# Antibody variants against archaeal 50S ribosomal protein L24

The target is archaeal 50S ribosomal protein L24: MRRRKDGRGLPISPPSSSEEGWILKFGSPLSEDLRAKFKRRSVRPTVGDSVRIVRGEFRNIEGKVTKVLPKKGKVNVEGVTREKIKGGTAPAPIDASKVVVTAFNLEDKLRKRKLEGQ

The starting antibody Fv, numbered sequentially along each chain: VH: EVQLVQSGAEVKKPGESLKISCKGSGYTFTKYTIGWVRQMPGKGLEWMGDIEPDDGDTTYSEKFKVQVTISADKSISTAYLQWSSLKASDTAMYYCARIDDSNPDNGSYAMDYWGQGTLVTVSS VL: DIVMTQTPLSLSVTPGQPASISCRSSQSLQDSDGNTYLHWYLQKPGQSPQLLIYKVSNRASGVPDRFSGSGSGTDFTLKISRVEAEDVGVYYCSQTFRVPDTFGQGTKVEIK

Predicted starting complex, target first:
Amino acid sequence: MRRRKDGRGLPISPPSSSEEGWILKFGSPLSEDLRAKFKRRSVRPTVGDSVRIVRGEFRNIEGKVTKVLPKKGKVNVEGVTREKIKGGTAPAPIDASKVVVTAFNLEDKLRKRKLEGQ
Amino acid sequence: EVQLVQSGAEVKKPGESLKISCKGSGYTFTKYTIGWVRQMPGKGLEWMGDIEPDDGDTTYSEKFKVQVTISADKSISTAYLQWSSLKASDTAMYYCARIDDSNPDNGSYAMDYWGQGTLVTVSS
Amino acid sequence: DIVMTQTPLSLSVTPGQPASISCRSSQSLQDSDGNTYLHWYLQKPGQSPQLLIYKVSNRASGVPDRFSGSGSGTDFTLKISRVEAEDVGVYYCSQTFRVPDTFGQGTKVEIK
């Protein structure tokens, strides 16, 4: 049994199949520097994280995450919009797996402790 | 060895449809984006768009967005470029190429392997 | 769109002599980590293009060391230290920093 709490018992266990299925693909790879510093390959992105888009029409656009869409597995990024048919713009959500996190937003102390291992 | 093998030359009339293919081998097809490039007779290279075969996600140059459809069938390691109604101005050589993007953090997005080309001739 | 401008558009070279091709982009091709998305291709007569140099200065597999790339920001150069007969063709620079990907106009290299 894992040392952390989970949805199937205490501590946390990864094997709960149906409830975890709706959050598929809600992880973003880390930049090489962050992987080395934090010893992780990926993270769940949060608002305020700095990211680089690595696939699709917005490739190499950088910005901060402005919104997370966990059920869709997507994020909104600063300045990443599409023009609407009737004019104006709307956010263009990007798959979390297609952004690389380059800097964490560490304002949330609980997240900060979790990422830093303290 | 990495290879991209394209379908053979086509001679068509305006208004006809066409679908040309690009079959990849010698690598894990779903790990790399496939791009399409047009070269008009005596002219340079133009990026048309690309596709990620794993999820079917496509990106188009605005110039080509309504003129062609890019697709893939990952079960047979094949990408496609398709016209619903050809024009004489579509006469060109069409290349597919593998895009260096398998590593999300450090891909160059350069076209590291190219197909042999498919000549499409559309004559009125 | 990022415009890629090559000079010269045509080049005649005596075998064994050096050649140099310039490429200028309308904006920087460098990301915040310092990667620069500028590439060079050679299209030999009657053949598909082939990758020569990626990310400014890295030779693709099988490319002879007489080919070298340099530059930064918006100004880039491809050099051939000793041109050989097999080097004839059209050379293209290309950027993959922003969609749409774009190519230079090409530089035709011929032997005198």

All structures and binding outcomes here are computed predictions, and none has been measured.

## 1. What does light V99Y do?

Light V99, in CDR-L3, rests against target E57. The variant comes out far behind the starting design in the prediction. It has no reliable pose to inspect, but the aromatic ring may be too large for the space valine fills.

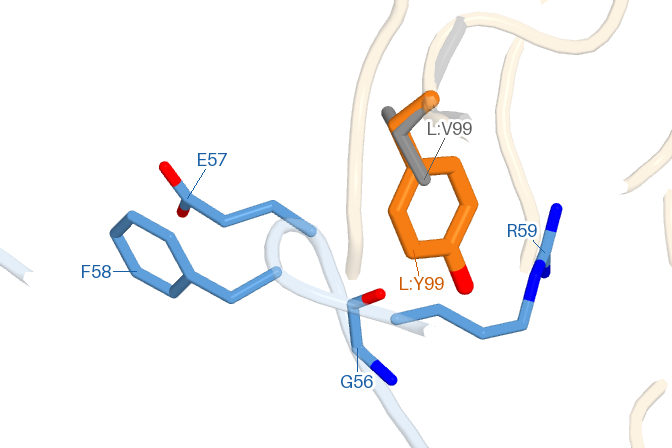
Light V99Y overlaid on the earlier pose, with the old side chain gray, the new one orange and target G56, E57, F58 and R59 blue. Only one of the repeated predictions is pictured each time, with dashes for its possible hydrogen bonds; some don't hold up in repeat predictions, and the text doesn't count them.

## 2. How does light R98T fare?

Light R98, also in CDR-L3, hydrogen-bonds to the backbone of target N60. The prediction puts threonine far behind the start and yields no dependable pose. Threonine is probably too short to reach that backbone.

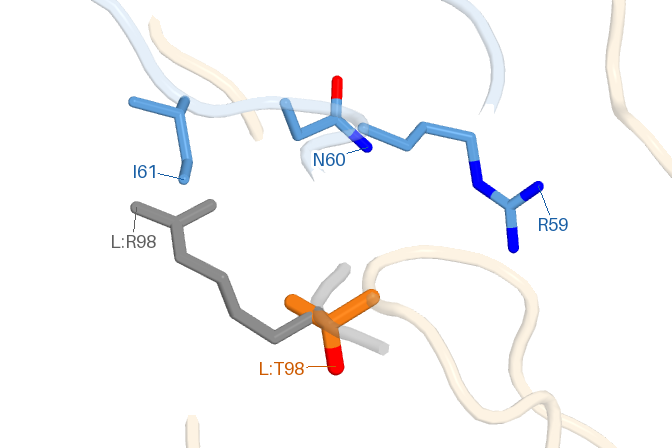
Light R98T beside target R59, N60 and I61.

## 3. What about light R98G?

This replacement removes the side chain that bonds to target N60. It comes out far behind, with its placement on the target uncertain. Losing the bond may be the cause, and glycine may also loosen the loop.

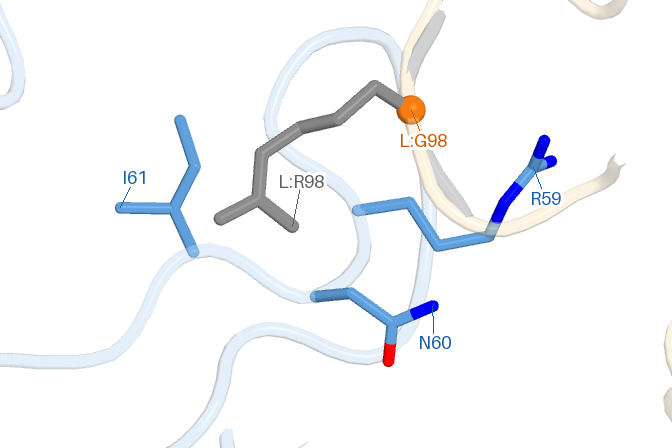
Light R98G overlaid on the earlier pose, with target R59, N60 and I61.

## 4. What follows from heavy Y109F?

Heavy Y109, in CDR-H3, lies against target V54 and R59 and hydrogen-bonds to the V54 backbone. Phenylalanine falls far behind in the prediction, and no convincing complex forms. Since only the hydroxyl is removed, its hydrogen bond likely matters.

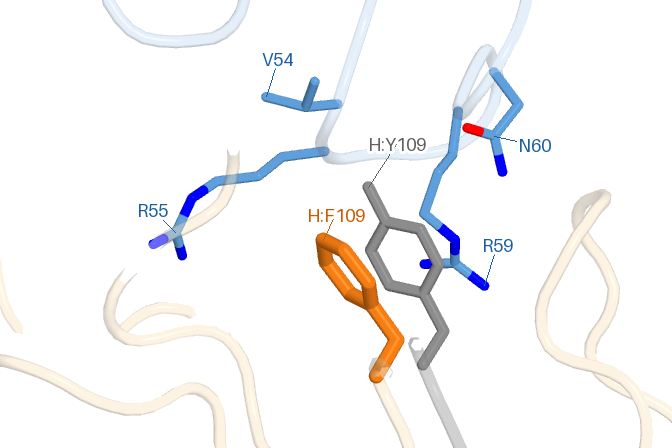
Heavy Y109F among target V54, R55, R59 and N60.

## 5. How does heavy D101Y compare?

Heavy D101, in CDR-H3, meets target R55 through packing, a salt bridge and a backbone hydrogen bond. Tyrosine comes out far behind the start. The pose is unresolved, plausibly because a bulky neutral ring cannot replace the charge pair.

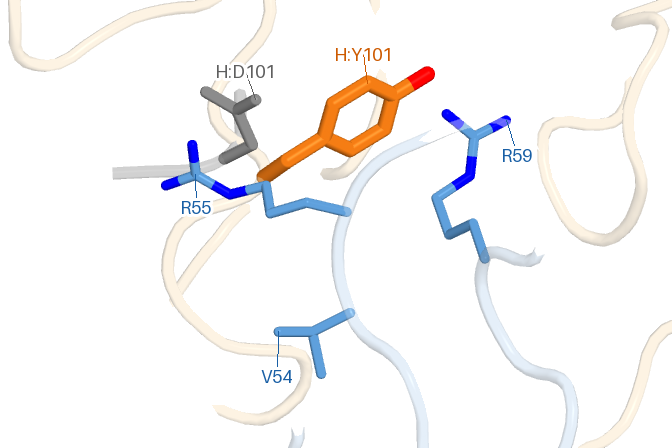
Heavy D101Y overlaid on the earlier pose, with target V54, R55 and R59.

## 6. What does heavy D105T change?

Heavy D105, in CDR-H3, touches target S31 and makes a salt bridge and a backbone hydrogen bond with target R52. It also bonds to the backbone of target E32, near that residue's negative charge. The variant comes out ahead in the prediction and becomes the running best.

Threonine hydrogen-bonds to target E32 and packs against it and target V100. Relief of repulsion, with a compact fit, seems to outweigh the lost salt bridge.

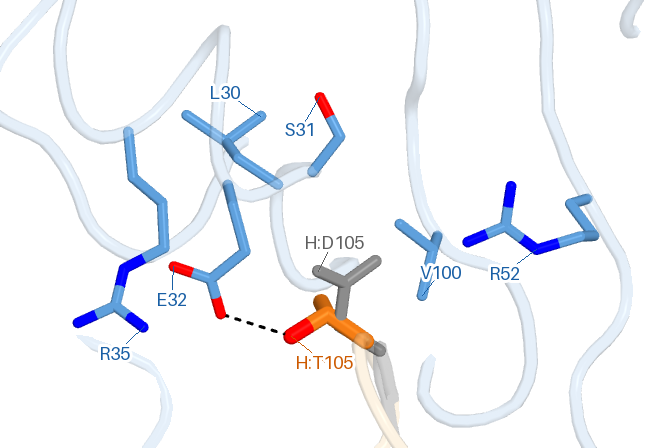
Heavy D105T with target S31, E32, R52 and V100.

## 7. Where does heavy D101K land?

In the running best, heavy D101 keeps its salt bridge and backbone bond to target R55. Lysine lands far behind, without a trustworthy pose. It probably turns attraction to the arginine into repulsion.

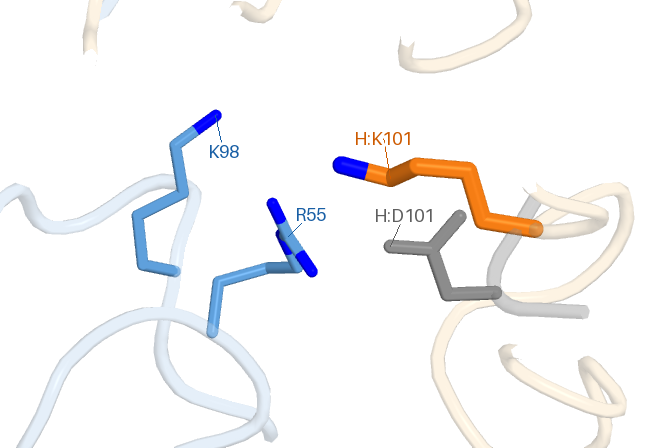
Heavy D101K near target R55 and K98.

## 8. What does light R98T do alongside heavy T105?

Light R98 now touches target I61 as well as bonding to the N60 backbone. Threonine comes out behind the running best. It makes no lasting target contact, and light Y37 stops packing against target N60, suggesting that arginine's reach helps seat neighboring residues.

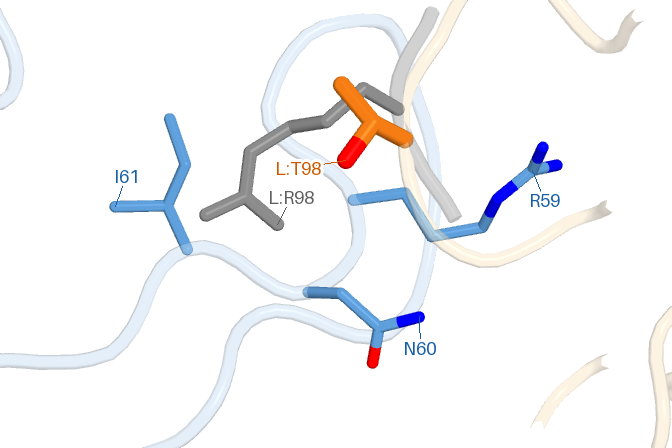
Light R98T with target R59, N60 and I61.

## 9. How does heavy K31E fare?

Heavy K31, in CDR-H1, only grazes target R55. The variant comes out about level in the prediction and is not kept. Glutamate finds no consistent partner, so this position seems too peripheral for its charge to matter.

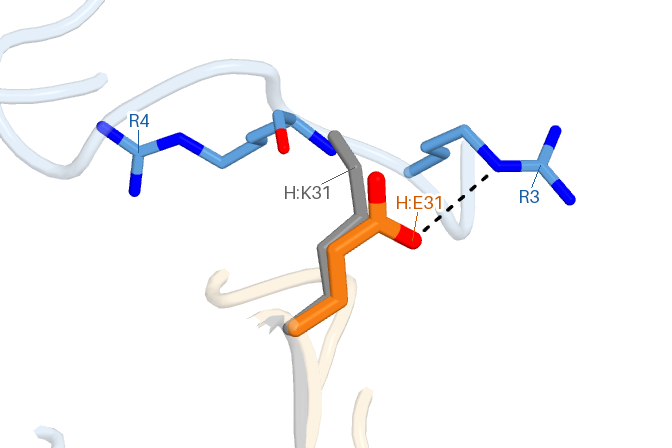
Heavy K31E near target R3 and R4, with the old binder overlaid on the new pose.

## 10. What happens with heavy P104Y?

Heavy P104, in CDR-H3, sits against target P29. The prediction places tyrosine behind the running best. Its ring lies on target V54 and R55 instead, and although heavy T59 gains contact with target G56, heavy Y109 loses its packing on V54. The new ring may be displacing a more useful contact.

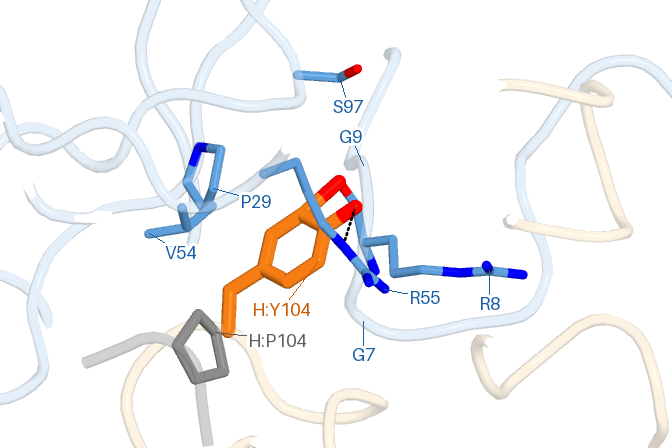
Heavy P104Y with target P29, V54, R55 and S97.

## 11. What about light R98Y?

The arginine being replaced bonds to the backbone of target N60 and leans on I61. Tyrosine comes out far behind and cannot be placed with confidence. Together with threonine and glycine, it suggests that this site needs a long, flexible hydrogen-bond donor.

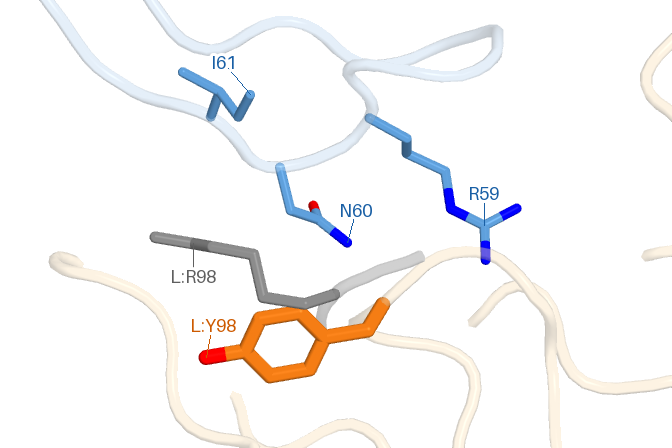
Light R98Y next to target R59, N60 and I61.

## 12. How does light D33E compare?

Light D33, in CDR-L1, forms a salt bridge with target R52. Glutamate comes out ahead in the prediction and joins heavy D105T in the running best. It keeps the bridge and adds packing against target T102, which the extra methylene likely brings within reach.

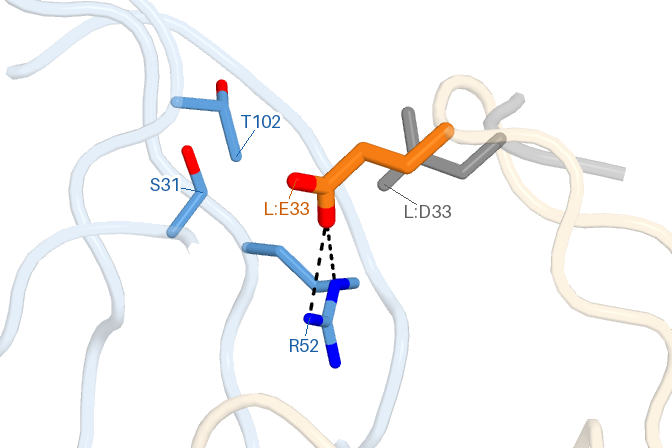
Light D33E with target S31, R52 and T102.

## 13. What does heavy P104F do?

Heavy P104 still rests on target P29. Phenylalanine finishes about even with the running best, so proline stays. The ring touches target P29, V54 and R55, and heavy D50 gains a salt bridge with target R59, yet these additions bring no clear predicted benefit. Unlike tyrosine, it preserves the existing packing, perhaps because there is no hydroxyl to accommodate.

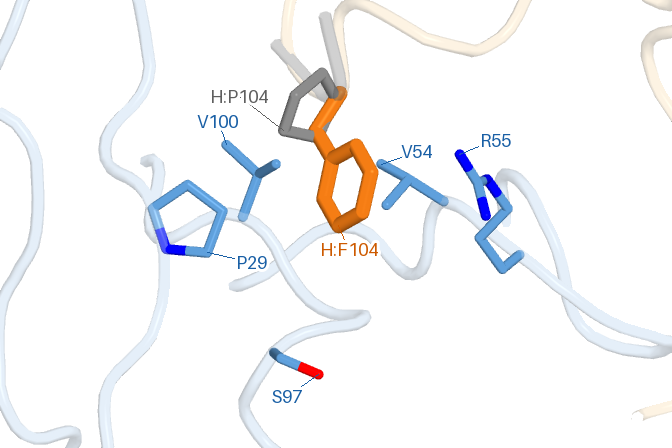
Heavy P104F among target P29, V54, R55, S97 and V100.

## 14. Where does heavy T105Y land?

Heavy T105 hydrogen-bonds to target E32 and nestles against E32 and V100. In the prediction, tyrosine comes out behind. It trades those contacts for packing on target R35 and a backbone bond to R52. Heavy D50 also pairs with target R59, and light Y37 bonds to target N60, but these gains apparently do not make up for threonine's close fit.

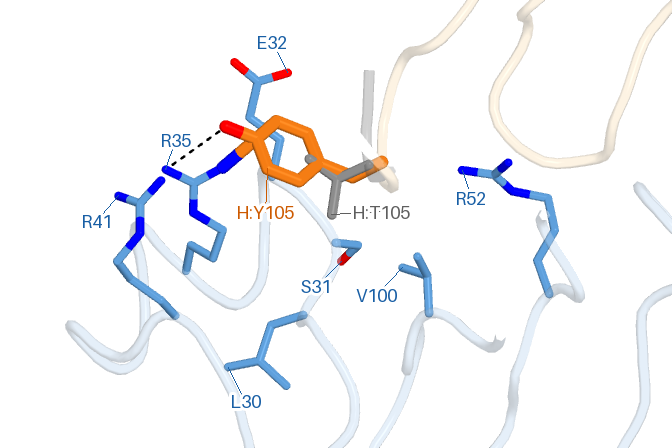
Heavy T105Y with target E32, R35, R52 and V100.

## 15. What follows from heavy D101E?

Heavy D101 lies against target R55, with both a salt bridge and a backbone bond. The longer acid comes out behind the running best. It merely brushes R55, while heavy T59 picks up target G56. With tyrosine and lysine also behind, the site appears to need aspartate's length as well as its charge.

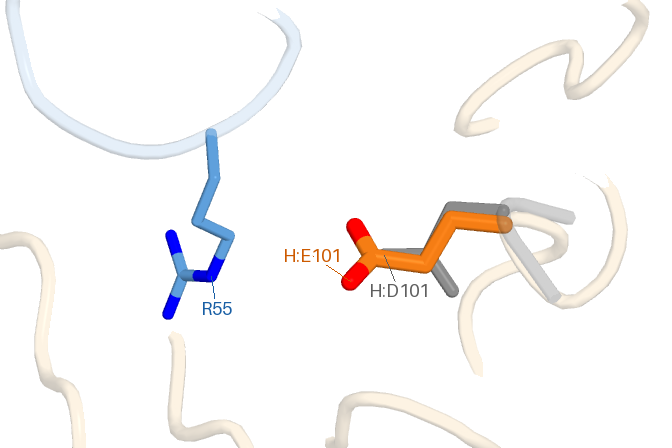
Heavy D101E beside target R55.

## 16. What does light D31N change?

Light D31, in CDR-L1, packs against target R52 and forms a salt bridge with it, while sitting near the negative target E62. Asparagine comes out ahead in the prediction and is carried into the running best.

It makes only glancing contact with target R52, N60 and E62. Heavy D50 gains a salt bridge with target R59, and heavy T59 a bond to the backbone of target E57. Meanwhile, light F97 loses its backbone bond to target N60, and light R98 its contact with target I61. Removing a charge near target E62 may help, although light E33 now approaches that residue, so the contacts explain the result only partly.

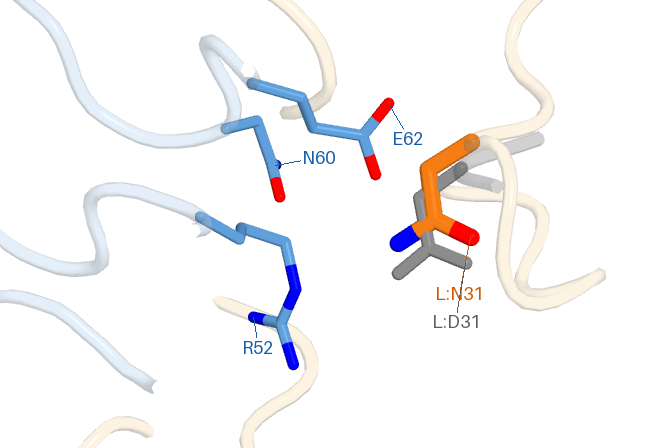
Light D31N with target R52, N60 and E62.

## 17. How does heavy G107P fare?

Heavy G107, in CDR-H3, has no persistent contact with the target. Proline comes out roughly level and is not kept. It touches target V54, and light R98 regains target I61, but heavy T105 loses its packing against target E32 and V100. The gains and losses may cancel.

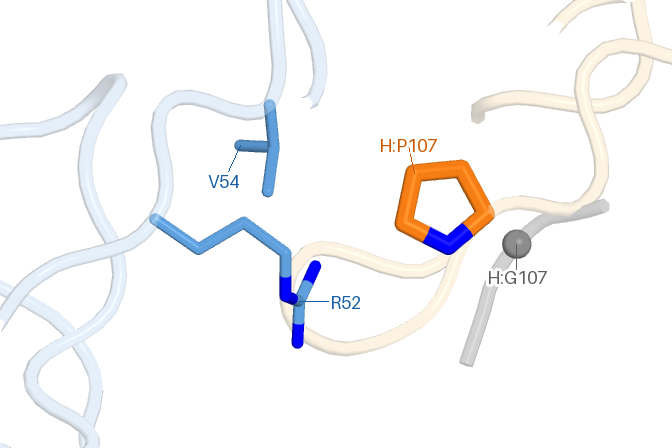
Heavy G107P near target R52 and V54.

## What does this target want from a binder?

The overall best carries heavy D105T and light D31N/D33E, and comes out far ahead of the start in the prediction.

Its sequence: VH: EVQLVQSGAEVKKPGESLKISCKGSGYTFTKYTIGWVRQMPGKGLEWMGDIEPDDGDTTYSEKFKVQVTISADKSISTAYLQWSSLKASDTAMYYCARIDDSNPTNGSYAMDYWGQGTLVTVSS VL: DIVMTQTPLSLSVTPGQPASISCRSSQSLQNSEGNTYLHWYLQKPGQSPQLLIYKVSNRASGVPDRFSGSGSGTDFTLKISRVEAEDVGVYYCSQTFRVPDTFGQGTKVEIK

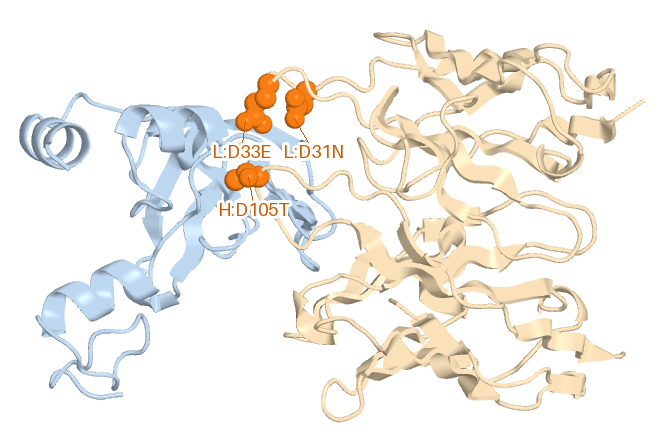
The final complex, with the target pale blue, the binder pale orange and side chains that differ from the start as orange spheres.

The predictions favor acids facing the target's basic residues. In the confidently modelled final interface, heavy E52 and D101 meet target R55, and heavy E52, D55 and D57 meet target K98. Heavy D50 and light D101 pair with target R59, and light E33 with target R52. Length matters at the two of these that are varied: aspartate is preferred at heavy 101 and glutamate at light 33. Near target E32 and E62, small neutral polar residues are favored at heavy 105 and light 31, even at the cost of a salt bridge.

The predictions also favor keeping heavy Y109 and light R98, whose side chains bond to the target backbone. They disfavor tyrosine at light 98 and 99 and at heavy 101, 104 and 105, as well as lysine at heavy 101. Extra contacts alone do not ensure better predicted binding, especially when they displace existing ones.